# Side-chain swaps in a nanobody against Mesorhizobium VapC

The starting design is a 115-residue nanobody (VHH) that sits on a mostly helical surface of the ribonuclease VapC from Mesorhizobium. All structures and binding effects here come from computation, not from measurement.

Target sequence: MSLFIDASAVVALLRPEPTAGELAARMDAHGGPFFISAIVRFETAMALARSKTPLPSPIQPAAVAKANAAVDRFVQDLGIGEVLISAEVGRLAIEAARSYGKGVDSPAQLNMGDCFSYACCKAYNLALLYTGQDFKKTDIG

Starting nanobody: QLQLVESGGGLVQAGGSMRLSCAASRNSGGDWVGWHRQAPGKQRELVAKIGVSFRYRADSVKGRFTISRDNTKNTVYLQMNSLKVEDTAVYYCAAFDGQTLEMYWGQGTQVTVSS

Structure prediction before any mutation:
């Protein structure tokens, strides 16, 4: 089964966070192919850009550009494919929000980005790589 | 900020072997470390790169060079075997740091391959 990489994992790899080594080992054992969505790209770029400029200061436009370049390099180096955010993915993301969303106070507490990562996995029959606790309380966790 | 120090360069006869080391001042470059080289009069080129589940080697060094890392020492190695005169260059290591969003470069180490 091909692997979809959630923004939580991409950020952990690129920052890096203490979990980066374990995530890298899981990707190496899997061997690919690997996929992201446009939302994963966006969330990753914004999270990296924020790392340079802690709140309450605004993120600098240059930081966003550098963060996007880092995501591009990551995608290119690993040959990562991009799956489309189709109408079906959108409907599945709403269903994920209903079942697991922060807005319905689900124990899983999925945010918008999580719901779309979940939806991409369902729509395209992909396994999920992530870090943290969010997806553990879902049927794909 | 992040400092990279190359070592292991020097003079070697063609056909010989050499191992370069790139030591990082902290654990931030180990996931995305590349070796580049610049021969006299030429542009700097990527030779090998090691990432989270990814290893790259340029076609010109495939089968001869191996990249590896020791995360306990924050060090990345370039093992160079079957060296050729055309491998003569200054070798630089570079790493990306996701907290500063910058590429960091070492000062370089000279590798000279004599015939």
């Amino acid at each position: 089964m091909s692997l979809f990489i959630d923004a939580s994992a991409v950020v952990a790899l690129l920052r890096p966070e203490p979990t980066a080594g374990e995530l890298a080992a899981r990707m190496d054992a899997h061997g690919g192919p690997f996929f992201i969505s446009a939302i994963v790209r966006f969330e990753t770029a914004m999270a990296l850009a924020r790392s340079k400029t802690p709140l309450p200061s605004p993120i600098q436009p240059a930081a966003v550009a550098k963060a996007n370049a880092a995501v591009d390099r990551f995608v290119q180096d690993l040959g990562i494919g991009e799956v489309l955010i189709s109408a079906e993915v959108g409907r599945l993301a709403i269903e994920a929000a209903r079942s697991y969303g922060k807005g319905v106070d689900s124990p899983a507490q999925l945010n918008m980005g999580d719901c779309f990562s979940y939806a991409c996995c369902k729509a395209y029959n992909l396994a999920l790589l992530y870090t943290g606790q969010d997806f553990k309380k879902t049927d794909i966790g | 900020q992040l400092q990279l120090v190359e070592s292991g360069g020097g003079l070697v006869q063609a056909g010989g072997s050499m191992r370069l080391s790139c030591a990082a001042s902290r654990n931030s470059g180990g996931d995305w470390v590349g070796w580049h080289r610049q021969a006299p009069g030429k542009q700097r080129e990527l030779v090998a790169k090691i990432g989270v589940s990814f290893r790259y080697r340029a076609d010109s060094v495939k089968g001869r060079f191996t990249i590896s890392r020791d995360n306990t020492k924050n060090t990345v190695y370039l093992q160079m075997n079957s060296l050729k005169v055309e491998d003569t260059a200054v070798y630089y290591c570079a790493a990306f740091d996701g907290q500063t969003l910058e590429m960091y470069w070492g000062q370089g180490t000279q590798v000279t391959v004599s015939s």

Numbering runs sequentially along each chain and follows no antibody scheme. In CDR1, W32 lies against target L14, F74, D77 and L78. In CDR2, V52 meets target L13 and A24, F54 rests on D77 and L78, and K49 forms a salt bridge with D77.

In CDR3, F96 touches target A70, Q99 touches R15, and G98 makes a backbone-to-backbone hydrogen bond with L14. Binder L101 nestles among target L48, K52, A63, K66 and A67, while its neighbour E102 pairs with both lysines. Each mutant is compared with the parent, meaning the best design so far.

## G29R

Binder G29, in CDR1, has no steady contact with the target. Scored against VapC, the arginine mutant shows a predicted gain in affinity and becomes the parent.

R29 makes no steady contact either, but elsewhere binder W32 picks up target L13, V52 reaches P16, and F54 reaches A24. The benefit may be indirect, with the loss of a flexible glycine changing how the loops settle.

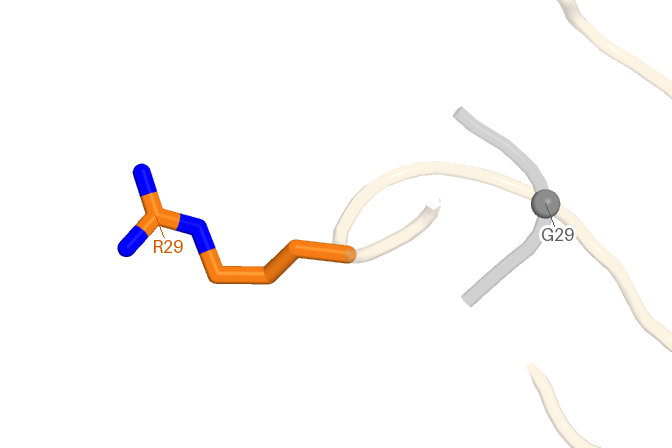
G29R, with the old binder laid onto the new pose, the old side chain gray and the new one orange; target residues, blue in close-ups, are too distant to be drawn here. The close-ups each come from a single predicted structure, whose polar contacts are dashed; the text counts only contacts that most of the models share.

## L101F

Binder L101 fits among target L48, K52, K66 and A67. When you put phenylalanine there, predicted affinity falls sharply, so leucine stays.

The mutant cannot be placed reliably on the target. A rigid ring is plausibly too bulky for this niche between helical residues.

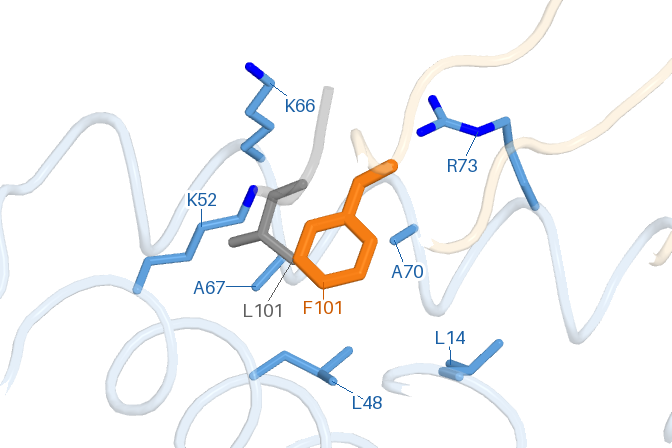
L101F with target L14, L48, K52, K66, A67, A70 and R73.

## Y56K

Binder Y56, in CDR2, leans on target D77 and L78. Built from the parent, the lysine mutant is predicted to be much the weaker binder and is dropped.

No dependable pose emerges. You might expect lysine to suit the acidic D77, and the contacts do not explain why it fails to.

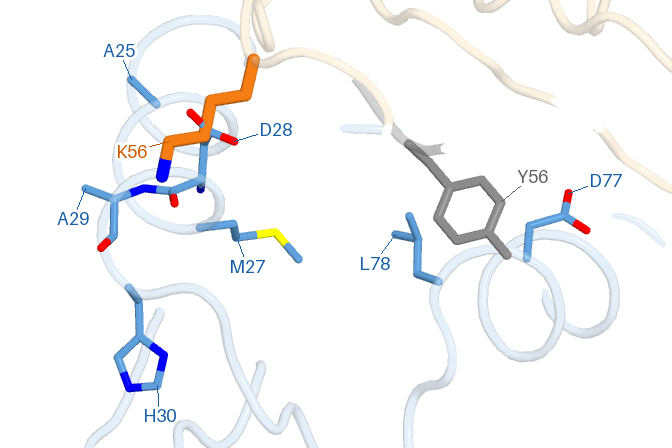
Y56K laid onto the parent's pose, with target residues including M27, D28, D77 and L78.

## G98F

Binder G98 only grazes target L14 and R15 in this parent. The phenylalanine mutant, scored against the target, shows a large predicted loss, and glycine is kept.

Its binding mode is uncertain. The loop may run too close to the target for a side chain, or need a backbone shape that favors glycine.

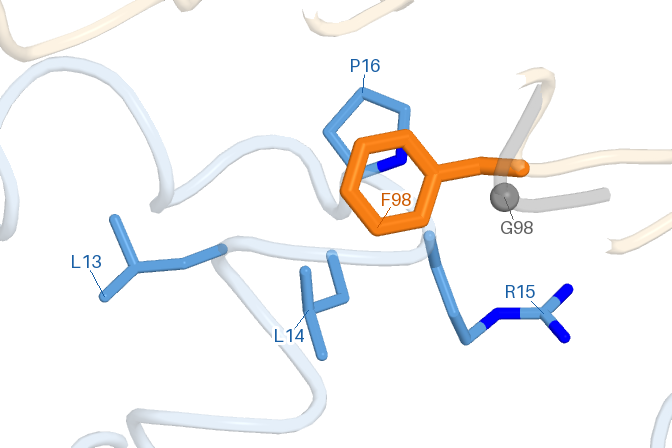
G98F laid onto the parent's pose, with target L13, L14, R15 and P16.

## E102D

Binder E102 forms salt bridges with target K52 and K66. When you shorten it to aspartate, predicted affinity rises, and the swap joins G29R in the parent.

D102 keeps only the K66 bridge, and binder W32 loses its contact with target L13, so the contacts alone do not explain the gain. Perhaps the shorter acid gives up less flexibility on pairing.

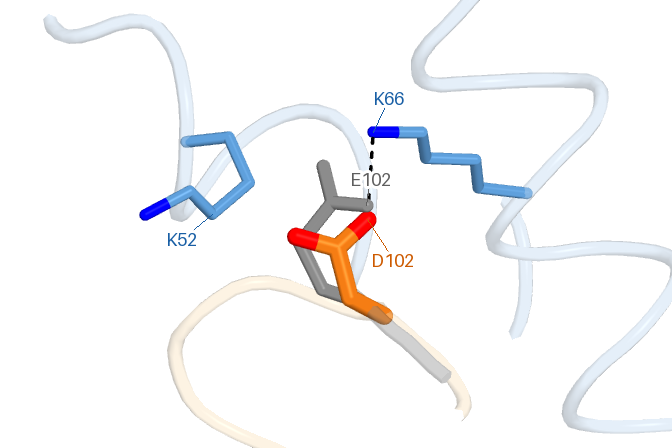
E102D with target K52 and K66.

## G98F on the G29R/E102D parent

Binder G98 still brushes target L14 and R15. Rebuilt from the updated parent, the phenylalanine mutant is predicted to be far weaker and is discarded.

Again there is no trustworthy pose, which suggests that shortening binder residue 102 does nothing to accommodate a ring here.

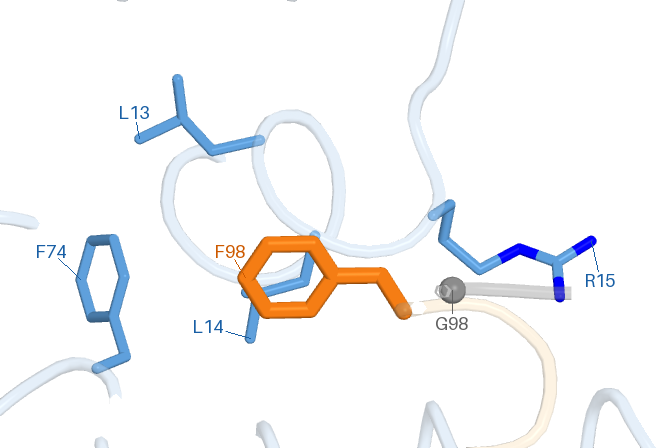
G98F laid onto the parent's pose, with target L13, L14, R15 and F74.

## F54T

Binder F54 now spans target A24, M27, D28 and L78. With threonine in its place, the computed result is a large loss in affinity, so the parent stands.

T54 reaches only A24. The likely reason is that a short, polar side chain cannot cover this broad, largely nonpolar patch.

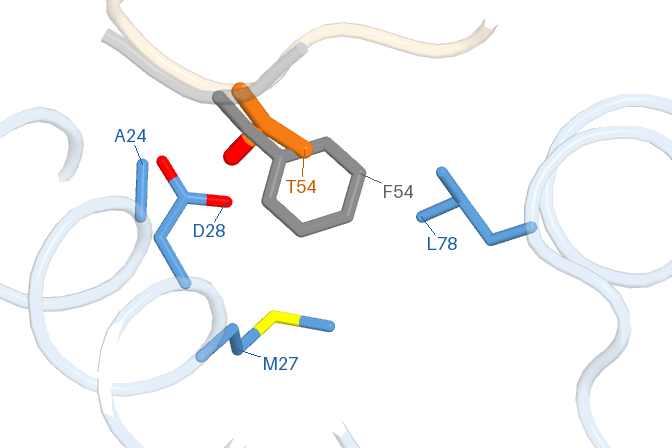
F54T with target A24, M27, D28 and L78.

## Q99F

Binder Q99 hydrogen-bonds to the backbone of target R15. Put phenylalanine there and predicted affinity falls, so glutamine is retained.

F99 makes only glancing contact with target R15 and K52. Its ring cannot replace the hydrogen bond and apparently finds little to bury in return.

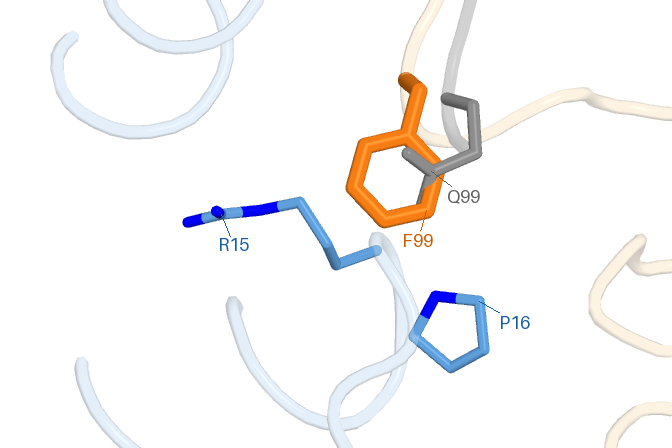
Q99F with target R15 and P16.

## G98R

This swap puts arginine at binder G98, which skims target L14 and R15. The mutant is modelled as a far weaker binder than the parent and is set aside.

Its placement is unresolved. A flexible, charged side chain fares poorly just as the ring does, suggesting that the trouble goes beyond aromatic shape.

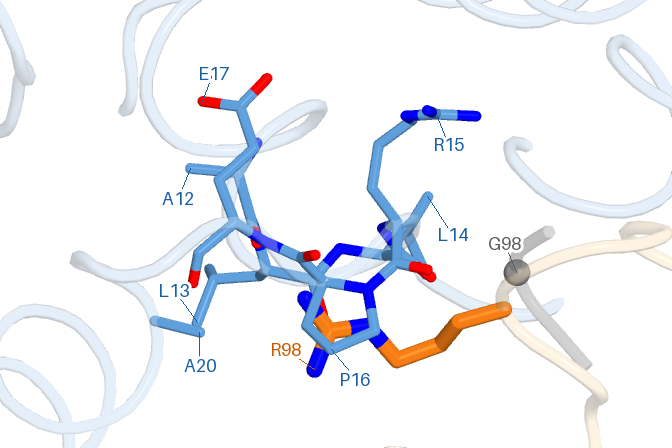
G98R laid onto the parent's pose, with target residues including L14, R15, P16 and E17.

## L101D

Binder L101, lodged against target L48, K52, K66 and A67, becomes aspartate. Scored against VapC, the mutant shows a large predicted loss and is not kept.

No convincing pose is found, despite the nearby lysines. Leucine probably uses their hydrocarbon stems as part of a greasy niche, where burying a charge would be costly. Together with L101F, this suggests that both size and polarity matter.

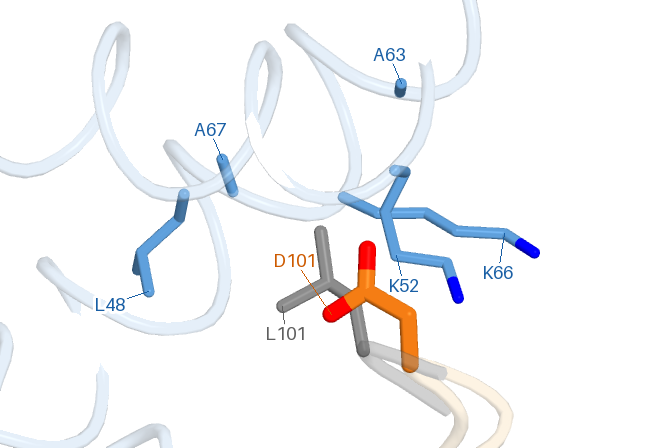
L101D laid onto the parent's pose, with target L48, K52, A63, K66 and A67.

## T100E

Binder T100 is in light contact with target K52 and K66. When you swap in glutamate, predicted affinity drops steeply, and threonine stays.

There is no reliable pose to explain this. The branched threonine may help shape CDR3 in a way that nearby opposite charges cannot make up for.

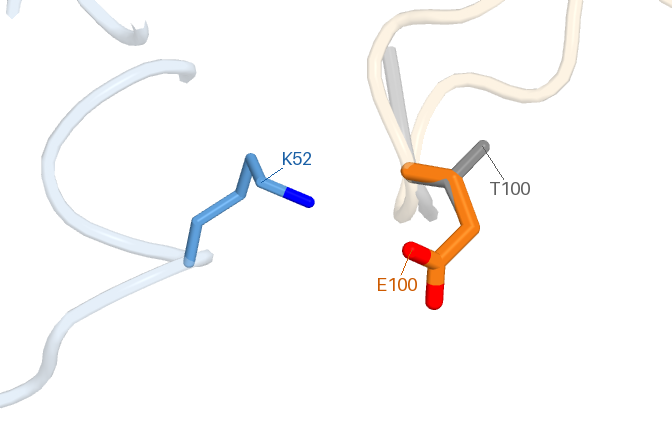
T100E with target K52.

## G98A

Alanine adds just a methyl group to binder G98, beside target L14 and R15. Against the parent, this mutant is predicted to bind far more weakly and is rejected.

It too lacks a settled pose. Since even a methyl is costly, a very close approach or a glycine-specific backbone conformation looks likely.

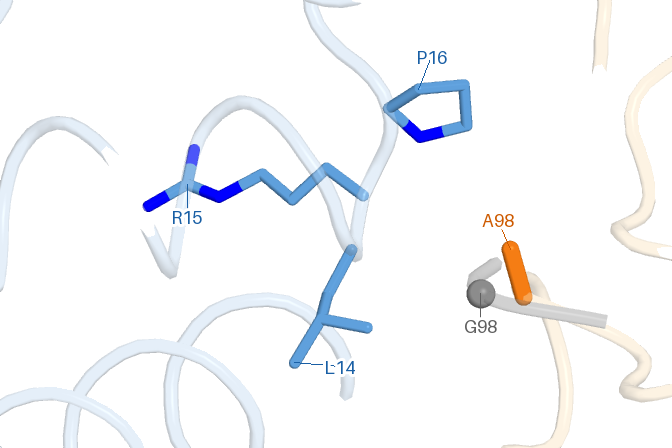
G98A with target L14, R15 and P16.

## V52F

In the current parent, binder V52 touches only target A20. The phenylalanine mutant, scored against the target, shows a large predicted gain and is carried forward with G29R and E102D.

F52 spreads over target P16, A20, G21 and A24. These small residues plausibly form a shallow shelf that a flat ring covers better than valine. Binder W32 also regains target L13, and binder R55 adds a backbone hydrogen bond to target D28, so better overall seating may contribute.

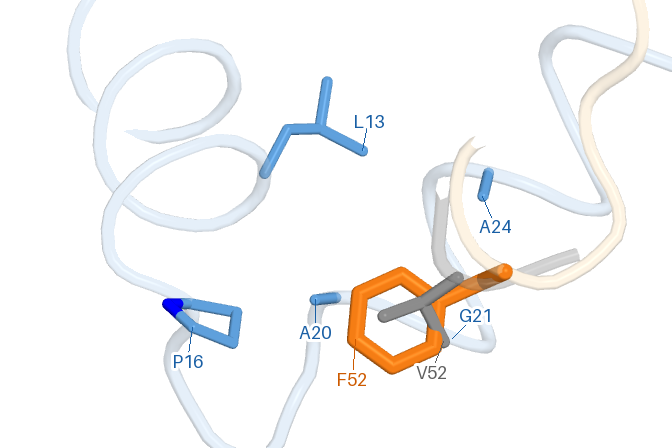
V52F with target L13, P16, A20, G21 and A24.

## G98F on the G29R/E102D/V52F parent

Binder G98 remains at the edge of target L14 and R15. When you put phenylalanine into this background, predicted affinity falls a long way, and the parent is unchanged.

The pose is once more uncertain. The improved CDR2 contacts do not seem to offset the need for glycine.

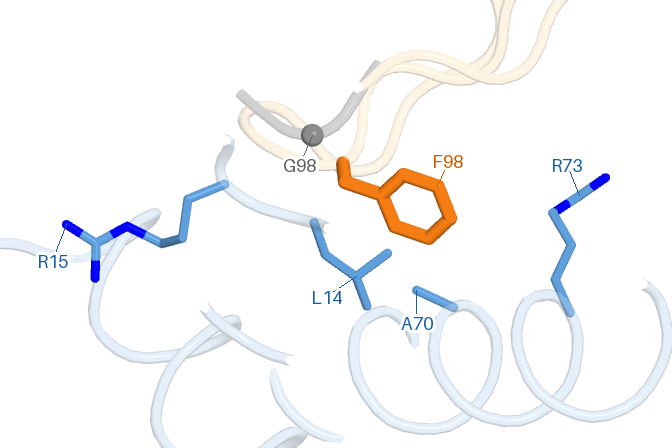
G98F with target L14, R15, A70 and R73.

## F54T on the G29R/E102D/V52F parent

Binder F54 here covers target A24, M27, D28, F34 and L78. Built from this parent, the threonine mutant is expected to be much the weaker binder, so phenylalanine remains.

This time it cannot be positioned with any confidence. The rings at binder positions 52 and 54 cover mostly different ground, so one probably cannot stand in for the other.

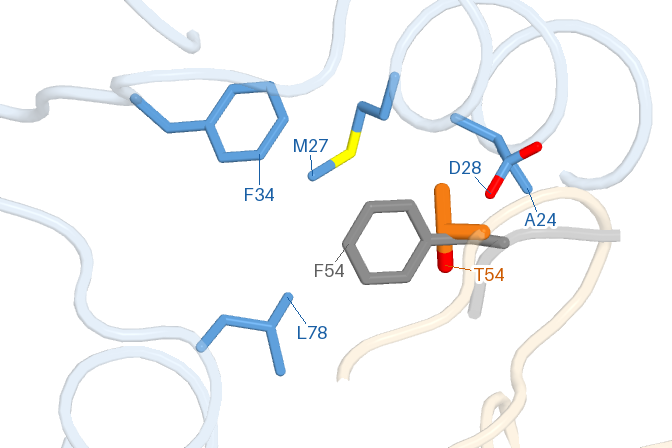
F54T laid onto the parent's pose, with target A24, M27, D28, F34 and L78.

## Y56N

Binder Y56 now rests on target L78 alone. Scored against VapC, the asparagine mutant shows essentially no change in predicted affinity, and the parent keeps tyrosine.

N56 hydrogen-bonds to the backbone of target D77, which may compensate for the lost packing. The ring thus looks dispensable here, and the Y56K result may reflect lysine's length or charge, or the different parent.

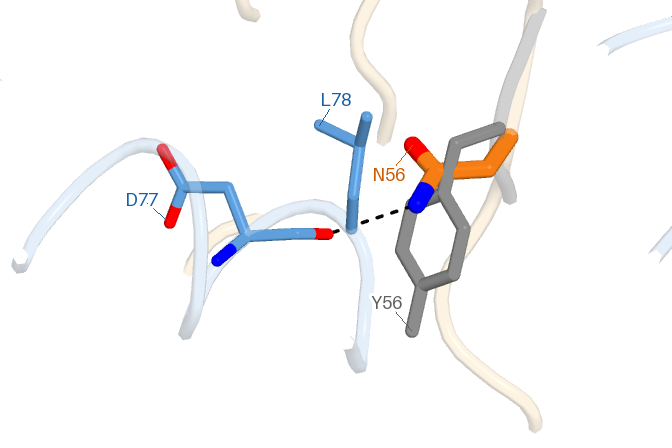
Y56N with target D77 and L78.

## G30M

Binder G30, in CDR1, just reaches target P16. When you replace it with methionine, predicted affinity falls heavily, and the swap is left out.

No clear binding mode results. Crowding near P16 or a distorted loop could be responsible, but one mutant cannot distinguish them.

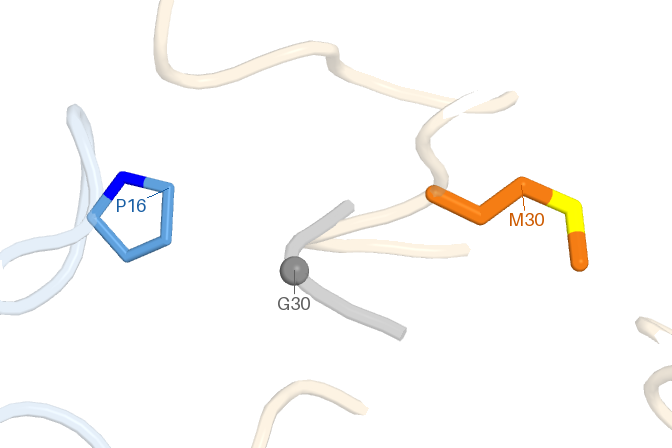
G30M laid onto the parent's pose, with target P16.

## The final design and what VapC wants

The best design combines G29R, V52F and E102D. It is predicted to bind far better than the start, with a confidently modelled interface.

Final nanobody: QLQLVESGGGLVQAGGSMRLSCAASRNSRGDWVGWHRQAPGKQRELVAKIGFSFRYRADSVKGRFTISRDNTKNTVYLQMNSLKVEDTAVYYCAAFDGQTLDMYWGQGTQVTVSS

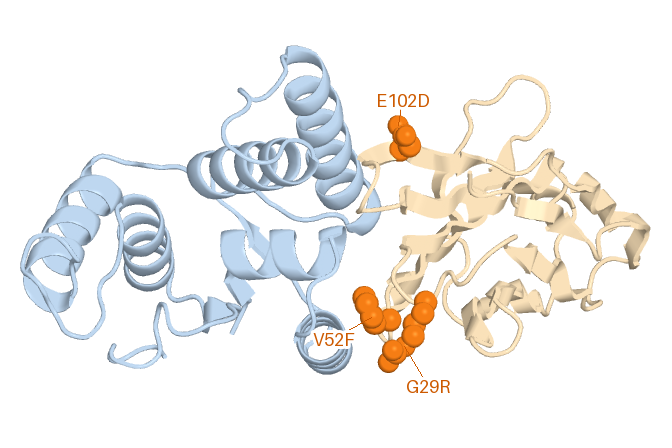
The whole final complex, with the target pale blue, the binder pale orange and the side chains that differ from the start as orange spheres.

The predictions favor aromatic coverage of the target's nonpolar patches: binder F52 on the shelf from P16 to A24, and binder F54 across M27, F34 and L78. Binder W32 against target L13, F74 and L78, and the salt bridge from binder K49 to target D77, also look central, though no swap tests them.

In CDR3, they favor leucine at 101 over a ring or an acid, a hydrogen-bonding glutamine at 99 for the backbone of target R15, and a short acid at 102 for target K66. Elsewhere in the binder, arginine is preferred to glycine at 29 despite making no steady contact, and position 56 accepts tyrosine or asparagine.

The modelling argues against replacing binder G98, adding bulk at G30, shrinking F54, or placing a charge simply because an opposite one lies nearby, as with Y56K, T100E and L101D. A binder residue that hardly contacts this target is not necessarily free to change.